# Shaping a minibinder against a glycosyltransferase 2-like protein

A surface that combines a β-strand with a helix rich in aromatic and aliphatic side chains poses two chemical problems. The strand's backbone amides and carbonyls need precisely placed hydrogen-bond partners, while the bulky side chains need a complementary shape to shield them from water. The site on this target, a glycosyltransferase 2-like domain-containing protein from Methanocorpusculaceae, presented both to an 82-residue minibinder. All structures and binding outcomes here were computed predictions, not measurements.

Target sequence: MREPDYVDECYADKDLSLLKKLTLVIPTYNRNYYLSRCLWYHAHFPFGEIIVADSSPEEKKVVNQETVAKVREMFGANVRYLAYEPETAKYGGDIYKKWRGALLLVKTQYSLFCTDREFEMPVAL

Starting binder: MKKQYLISPASSGGGAFVIAPTKEVLDHLTKLDTEENAKEFLNWLLENINESDLSEKDKEKASSKVIDFMSGIIEYLKNKSN

Folding the sequences together gives this model.
Amino acid sequence: MREPDYVDECYADKDLSLLKKLTLVIPTYNRNYYLSRCLWYHAHFPFGEIIVADSSPEEKKVVNQETVAKVREMFGANVRYLAYEPETAKYGGDIYKKWRGALLLVKTQYSLFCTDREFEMPVAL
Amino acid sequence: MKKQYLISPASSGGGAFVIAPTKEVLDHLTKLDTEENAKEFLNWLLENINESDLSEKDKEKASSKVIDFMSGIIEYLKNKSN
């Protein structure tokens, strides 16, 4: 009986193996609760790196950095935090700075750009 | 280096896509500072999606997401030059 066990093992093994080659980029702005949920969820998986690109106001950046520190401590997650000035043009401009800035720093073979309110599993690599 | 760039559809509720930061991608990113260069990058991305091994359905989804994403960047760069 190979089908259930083989399929589960192949799928699980593939996800874990490929995630080490993947950097998850999470841009966030002024959404502490959503970022916290997003980070705690994704920290269970062995991403090669997680980059948080935060353009929140300073008091919320402090909260988000504490969340990053907790996730690093609790899971041993490889999380990088990038700080940006609060958004002045919330469409396009903030995403341009955060996405371009983060992608230029990706060291893994692949990257996944994700929002802080959505939970993504990589489906193609 | 592999020549195929993985741009996959977002999962449920996501605006996510996967991209490999190859030399070509990084070169486009370093010159992503004008409307014209952003349009060139968009066209290049769409060609890579079309030439990829994704299904036709996934190519359409990935192309739609890349267009939506890059349209915002193109508009930003257009307005920044003023």

In the starting model, the backbones of binder F17 and I19 paired with target strand residues F113 and S111. Binder L26, L29, L32, F41, F69, M70, I73, Y76 and L77 covered the target's helical face, including Y96, W99, L103 and L104.

Each mutant was made from, and compared with, the best design so far, called the incumbent. Mutations always refer to the binder.

## Mutant 1: A10→R + P21→E

Both positions lay in loops, where A10 grazed target E120 and P21 rested on target V106 and Y110. The mutant underperformed in silico, and no reliable complex emerged. Placing a carboxylate against a largely nonpolar patch may have been costly, although the arginine could also have contributed.

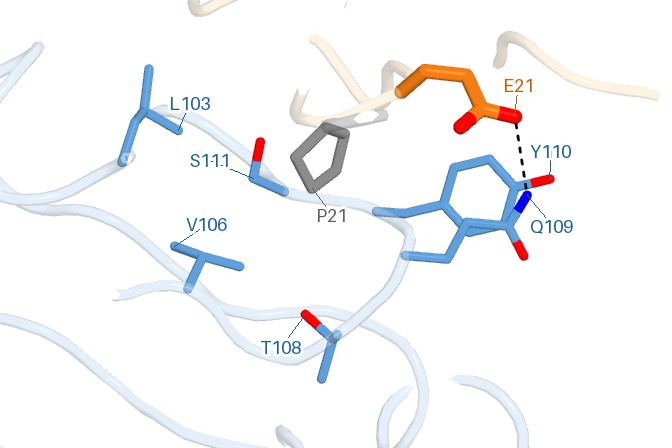
P21→E near target V106, Q109 and Y110, with the old side chain gray, the new one orange and target residues blue. Throughout, dashed lines are the polar contacts of just the one model drawn; the discussion ignores those that don't recur across predictions.

## Mutant 2: L26→F + L32→I + G72→Y

L26, in the first helix, touched target L104. Loop residue L32 lay against target Y96 and R100, with a backbone hydrogen bond to Y96, while G72 in the third helix skimmed target Y91 and G92. This combination underperformed the incumbent and could not be placed with confidence. Two added rings and a β-branched side chain may have crowded the interface.

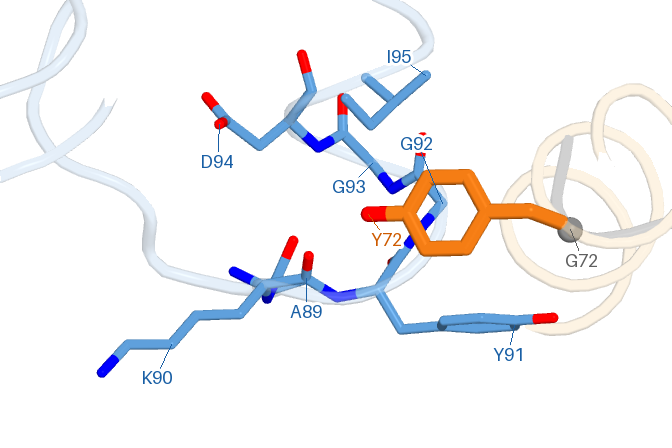
G72→Y, laid onto the earlier design's pose, beside target K90, Y91 and G92.

## Mutant 3: L6→F + A20→P + L26→G

Loop residue L6 had no lasting contact with the target, whereas strand residue A20 met target Y110 and L26 met target L104. In silico the mutant underperformed, leaving its binding mode unresolved. Proline distorts strands, and glycine both destabilizes helices and removes packing surface, so either could have been responsible.

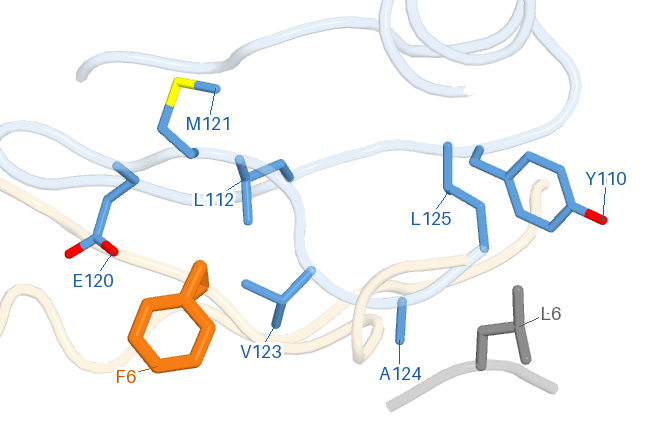
L6→F, overlaid on the earlier pose, with target Y110, L112 and L125.

## Mutant 4: K2→H + L6→K

Neither of these N-terminal loop residues engaged the target consistently. The pair underperformed, and the model found no dependable arrangement of the two chains. The contacts did not explain this result.

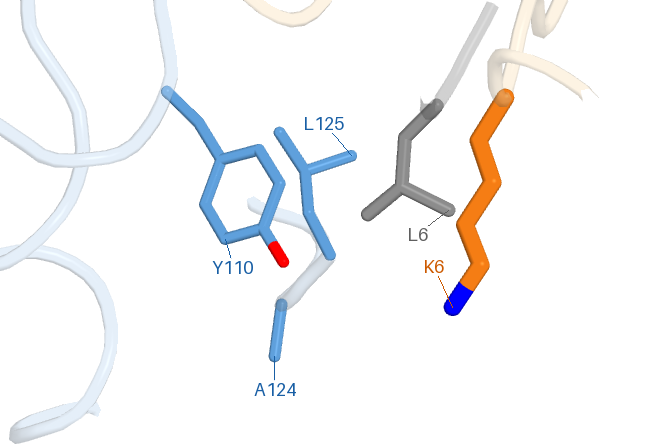
L6→K with target Y110, A124 and L125.

## Mutant 5: I19→T + F69→I

I19 paired with target S111 and leaned on target L103. F69, in the third helix, sat among target I95, W99 and F113. The incumbent outperformed this mutant, whose placement was uncertain. Both mutations reduced hydrophobic bulk, which plausibly loosened the packing where the target's strand and helix met.

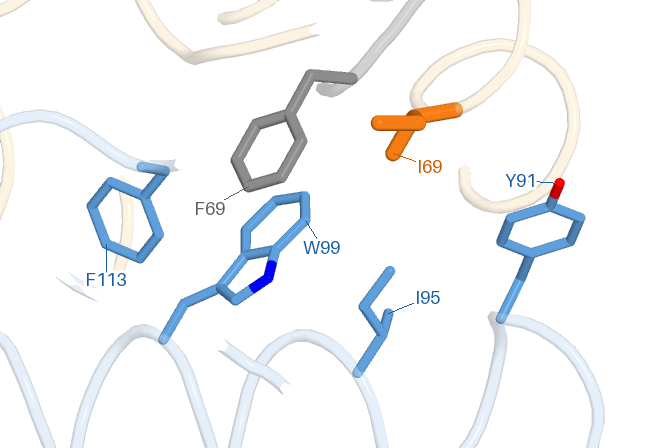
F69→I among target Y91, I95, W99 and F113.

## Mutant 6: G13→S + V18→I

Loop residue G13 brushed target E120, and strand residue V18 lay on target Y110 and L112. The mutant roughly matched the incumbent and was not kept. S13 found no regular partner, while I18 touched target L112 and L125. Exchanging one nonpolar contact for another apparently made little difference.

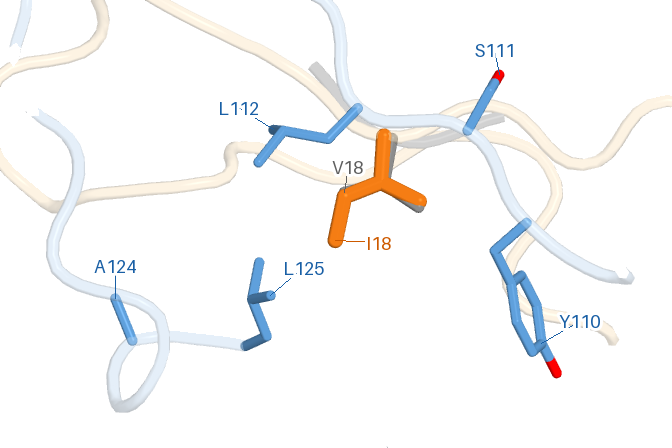
V18→I beside target Y110, L112 and L125.

## Mutant 7: F41→I + K80→F

F41 reached from the second helix to target W99, while K80, near the end of the third helix, had no stable target contact. The result underperformed in silico and gave no trustworthy pose. Losing the aromatic neighbor of W99 was a plausible cause, though the effect of F80 was not separated from it.

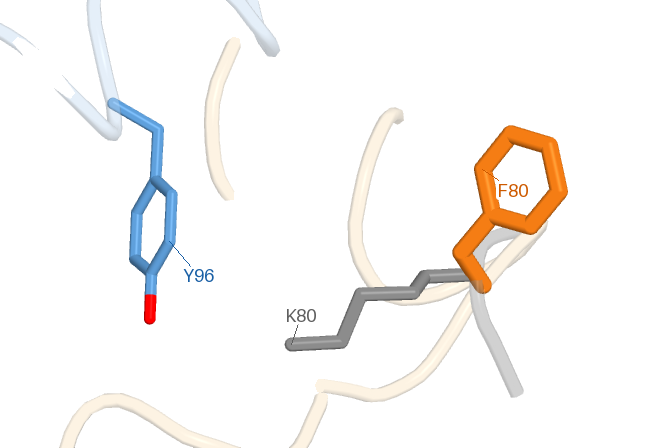
K80→F, superimposed on the earlier pose, with target Y96.

## Mutant 8: G13→E + P21→E

G13 lay at the fringe of target E120, and P21 covered target V106 and Y110. This mutant underperformed, with no well-defined complex. It shared E21 with mutant 1, which raised suspicion of that residue without isolating it. E13 might also have been repelled by target E120.

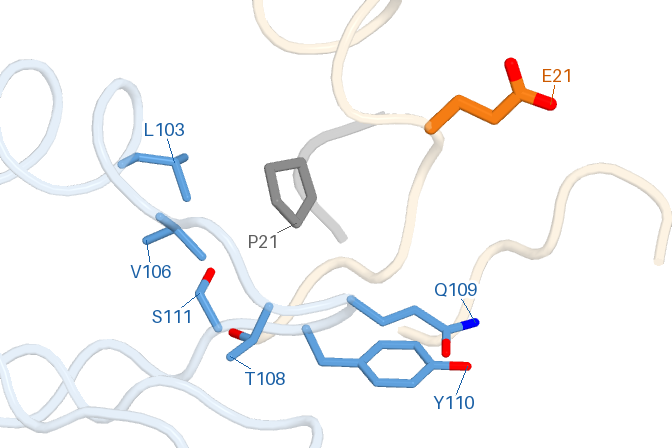
P21→E, laid onto the earlier pose, near target L103, V106 and Y110.

## Mutant 9: G13→D + S64→K

G13 made only glancing contact with target E120, and S64 in the third helix made no persistent contact. Performance was about level with the starting design, which remained the incumbent. Neither new side chain engaged the target. Elsewhere, binder A16 gained target C114, and binder I19 replaced F69 against target F113, small shifts that may have offset one another.

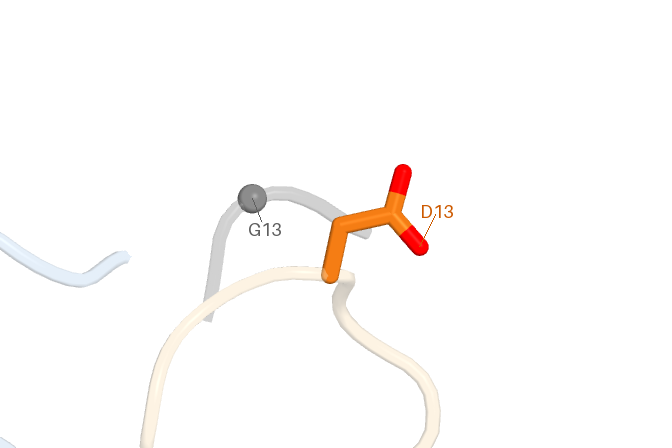
G13→D, with the old binder laid onto the new pose and no target residue near enough to draw.

## Mutant 10: L26→R + N79→E

L26 rested on target L104, while N79, late in the third helix, had no regular target partner. The mutant outperformed the starting design in silico and became the incumbent. R26 kept the packing against L104 and added a hydrogen bond to its backbone. Arginine likely suited this spot because it offers both an aliphatic stem and a hydrogen-bonding tip. E79 showed no steady contact in this model, but a contribution from it could not be excluded.

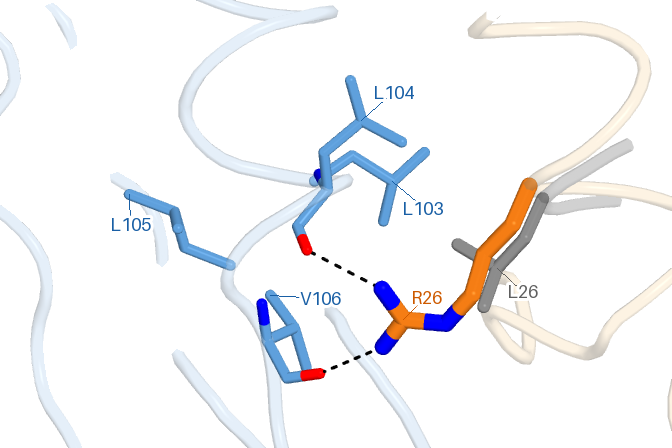
L26→R beside target L103, L104 and V106.

## Mutant 11: P21→M + G72→S

In the incumbent, P21 touched target L103, V106 and Y110, and G72 just reached target G92. The pair outperformed that design, and both mutations were carried forward.

M21 retained those contacts, added target Q109 and S111, and formed a backbone-to-backbone hydrogen bond with Q109. Proline lacks an amide hydrogen and restricts the backbone, so replacing it probably allowed the strand pairing to extend. S72 settled against target Y91 and may have shared in the gain. Meanwhile, binder I19 lost its packing on target L103 and a hydrogen bond to S111, and binder R26 lost its bond to target L104.

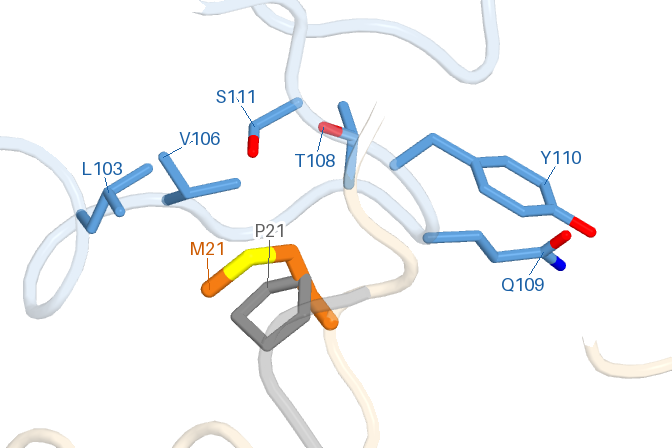
P21→M among target L103, V106, Q109, Y110 and S111.

## Mutant 12: A20→V + L29→V + E75→T

A20 touched target Y110. L29, in the first helix, lay against target W99, L103 and L104, with a backbone hydrogen bond to R100, and E75 in the third helix had no lasting contact. The mutant came out about even and was set aside.

V20 still met Y110, and T75 stayed unengaged. V29 kept the hydrogen bond and traded packing on W99 for R100. Binder L32 switched its packing from target Y96 to W99, which binder M70 no longer reached. The hydrophobic cluster seemed able to absorb a modest change in shape.

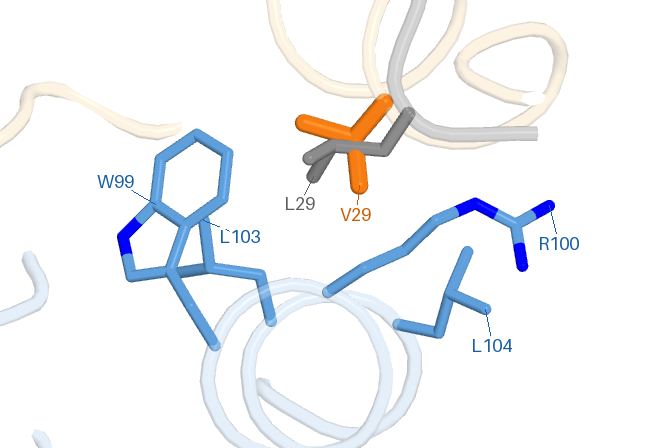
L29→V with target W99, R100, L103 and L104.

## Mutant 13: V18→I + I19→L + D33→K

V18 lay on target Y110, I19 paired with target S111, and loop residue D33 lightly touched target Y96. Together the mutations outperformed the incumbent, and the mutant replaced it.

I18 kept Y110, while L19 kept the pairing and regained a further backbone hydrogen bond to S111. Binder Q4 also acquired packing and a hydrogen bond with Y110. K33 packed against target R100 despite their like charges. A better-seated strand may have outweighed that repulsion, but no single mutation could be credited.

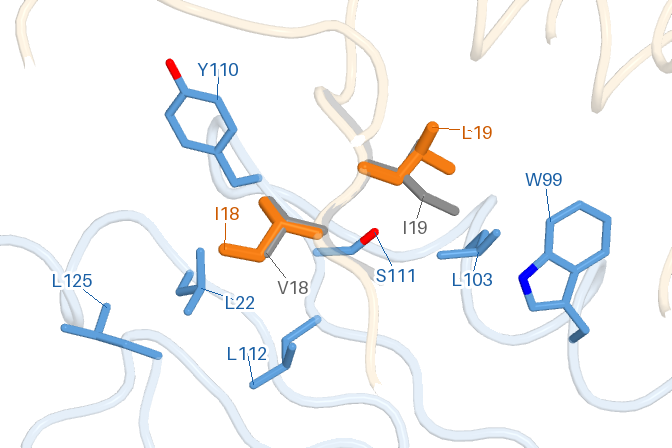
V18→I + I19→L with target L103, Y110, S111 and L112.

## Mutant 14: A16→E + L19→Y

Strand residue A16 only skirted target L112, F113, C114 and E120, and L19 was hydrogen-bonded to target S111. In silico this mutant underperformed. The binder shifted, placing E16 against L112 and Y19 against S111, with the backbone pairing at position 19 intact. Binder Q4 lost target Y110, and binder M70 lost target W99. The larger side chains may have pushed the strand out of its earlier fit.

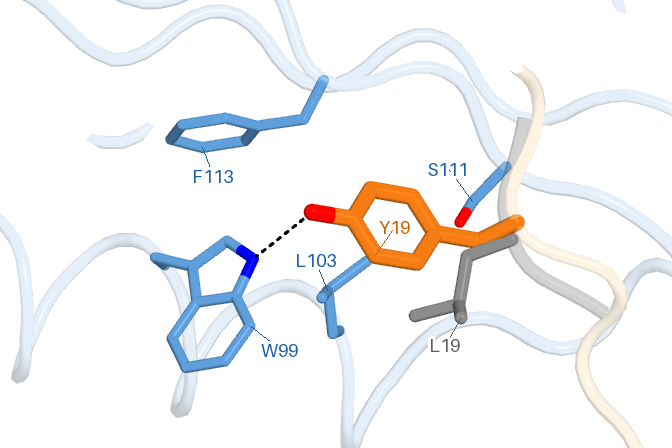
L19→Y near target W99, L103, S111 and F113.

## Mutant 15: L19→I + M21→E

L19 paired with target S111, while M21 paired with target Q109 and contacted the surrounding patch, including L103, V106 and Y110. The mutant performed much like the incumbent and was not adopted.

Its pose nevertheless changed. I19 now touched target L112, E21 touched only Y110, and the pairings with target Q109, S111 and F113 disappeared. Binder A16 instead paired with target T115, and binder M1 replaced Q4 on Y110. This alternative arrangement may have compensated for the losses, so glutamate at position 21 was not invariably a liability.

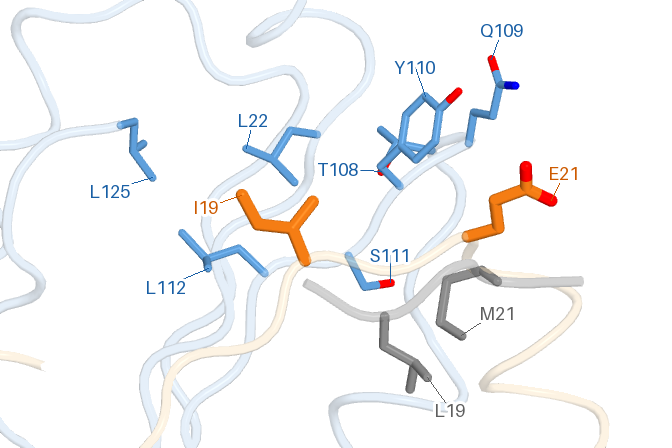
L19→I + M21→E beside target Q109, Y110, S111 and L112.

## Mutant 16: L32→E + E79→A

L32 packed against target Y96 and R100 and made backbone hydrogen bonds to both. By this stage E79 formed a salt bridge with target K90. The mutant underperformed by a wide margin.

The binder moved, and neither E32 nor A79 held a target contact. Binder Y76 also lost target Y96, although binder K33 came to rest on it. Removing a hydrophobic anchor and a charge pair together probably undermined the fit along the target helix, but their shares of the loss were unknown.

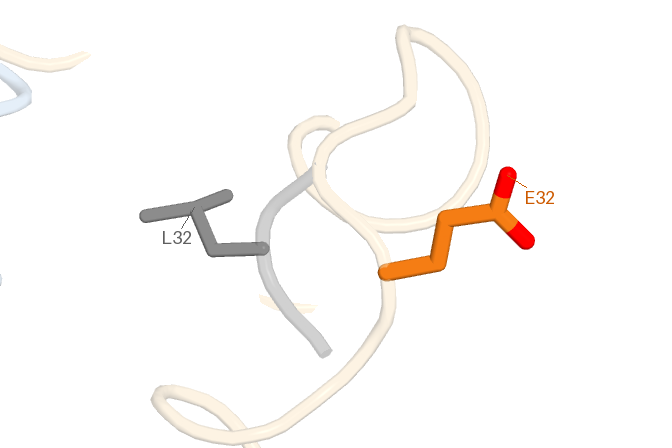
L32→E, with the old binder overlaid on the new pose and no target residue within drawing range.

## Mutant 17: Y5→A + K80→L

Neither Y5 in the N-terminal loop nor K80 in the third helix had a consistent target partner. The mutant outperformed the incumbent in silico, and both mutations were kept. A5 and L80 were equally unengaged, and binder Q4 lost its interactions with target Y110, so the contacts offered no explanation for the gain.

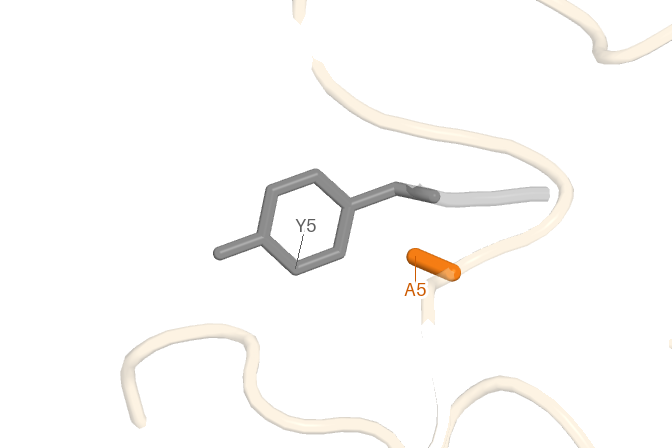
Y5→A, with no target residue close enough to show.

## The resulting design

Mutant 17 was the best design overall and far outperformed the starting binder in silico, with a confidently predicted interface. It carried Y5→A + V18→I + I19→L + P21→M + L26→R + D33→K + G72→S + N79→E + K80→L.

Final binder: MKKQALISPASSGGGAFILAMTKEVRDHLTKLKTEENAKEFLNWLLENINESDLSEKDKEKASSKVIDFMSSIIEYLKELSN

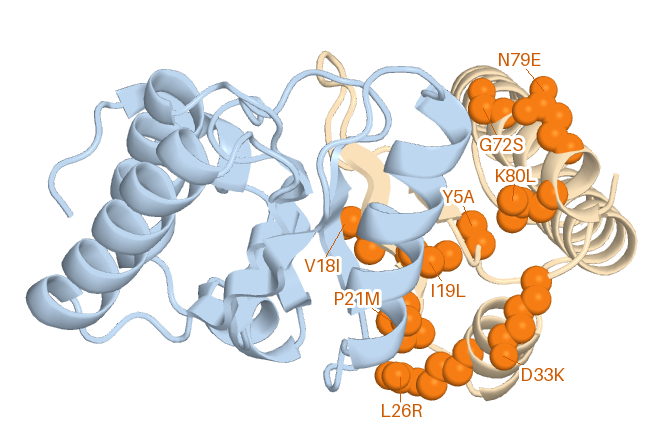
The whole final complex, with the target pale blue, the binder pale orange and side chains that differ from the start as orange spheres.

## What this target wanted from a binder

Along the target strand, the predictions favored backbone pairing from binder positions 17, 19 and 21 to target F113, S111 and Q109. Nonpolar side chains supported it, with binder F17 and L19 on F113 and binder I18 and A20 on target Y110. At position 21, the leading designs had a flexible, hydrophobic methionine that reached target L103 and V106.

On the target helix, they favored aliphatic side chains at binder positions 29, 32, 73 and 77 and aromatic ones at 69 and 76, covering target I95, Y96, W99 and R100. Polar residues lined the rim. In the final model, binder R26 hydrogen-bonded to the backbone of target V106 and T108, while binder K65 and E79 formed salt bridges with target D116 and K90, respectively.

Because mutations always came in groups, the warnings remained tentative. The predictions disfavored designs with proline in the pairing strand, threonine or tyrosine at binder position 19, glycine or phenylalanine at 26, or isoleucine in place of binder F41 or F69. Glutamate at 21 never accompanied a gain. The combination most clearly to avoid was a carboxylate in place of binder L32 together with loss of the salt bridge to target K90.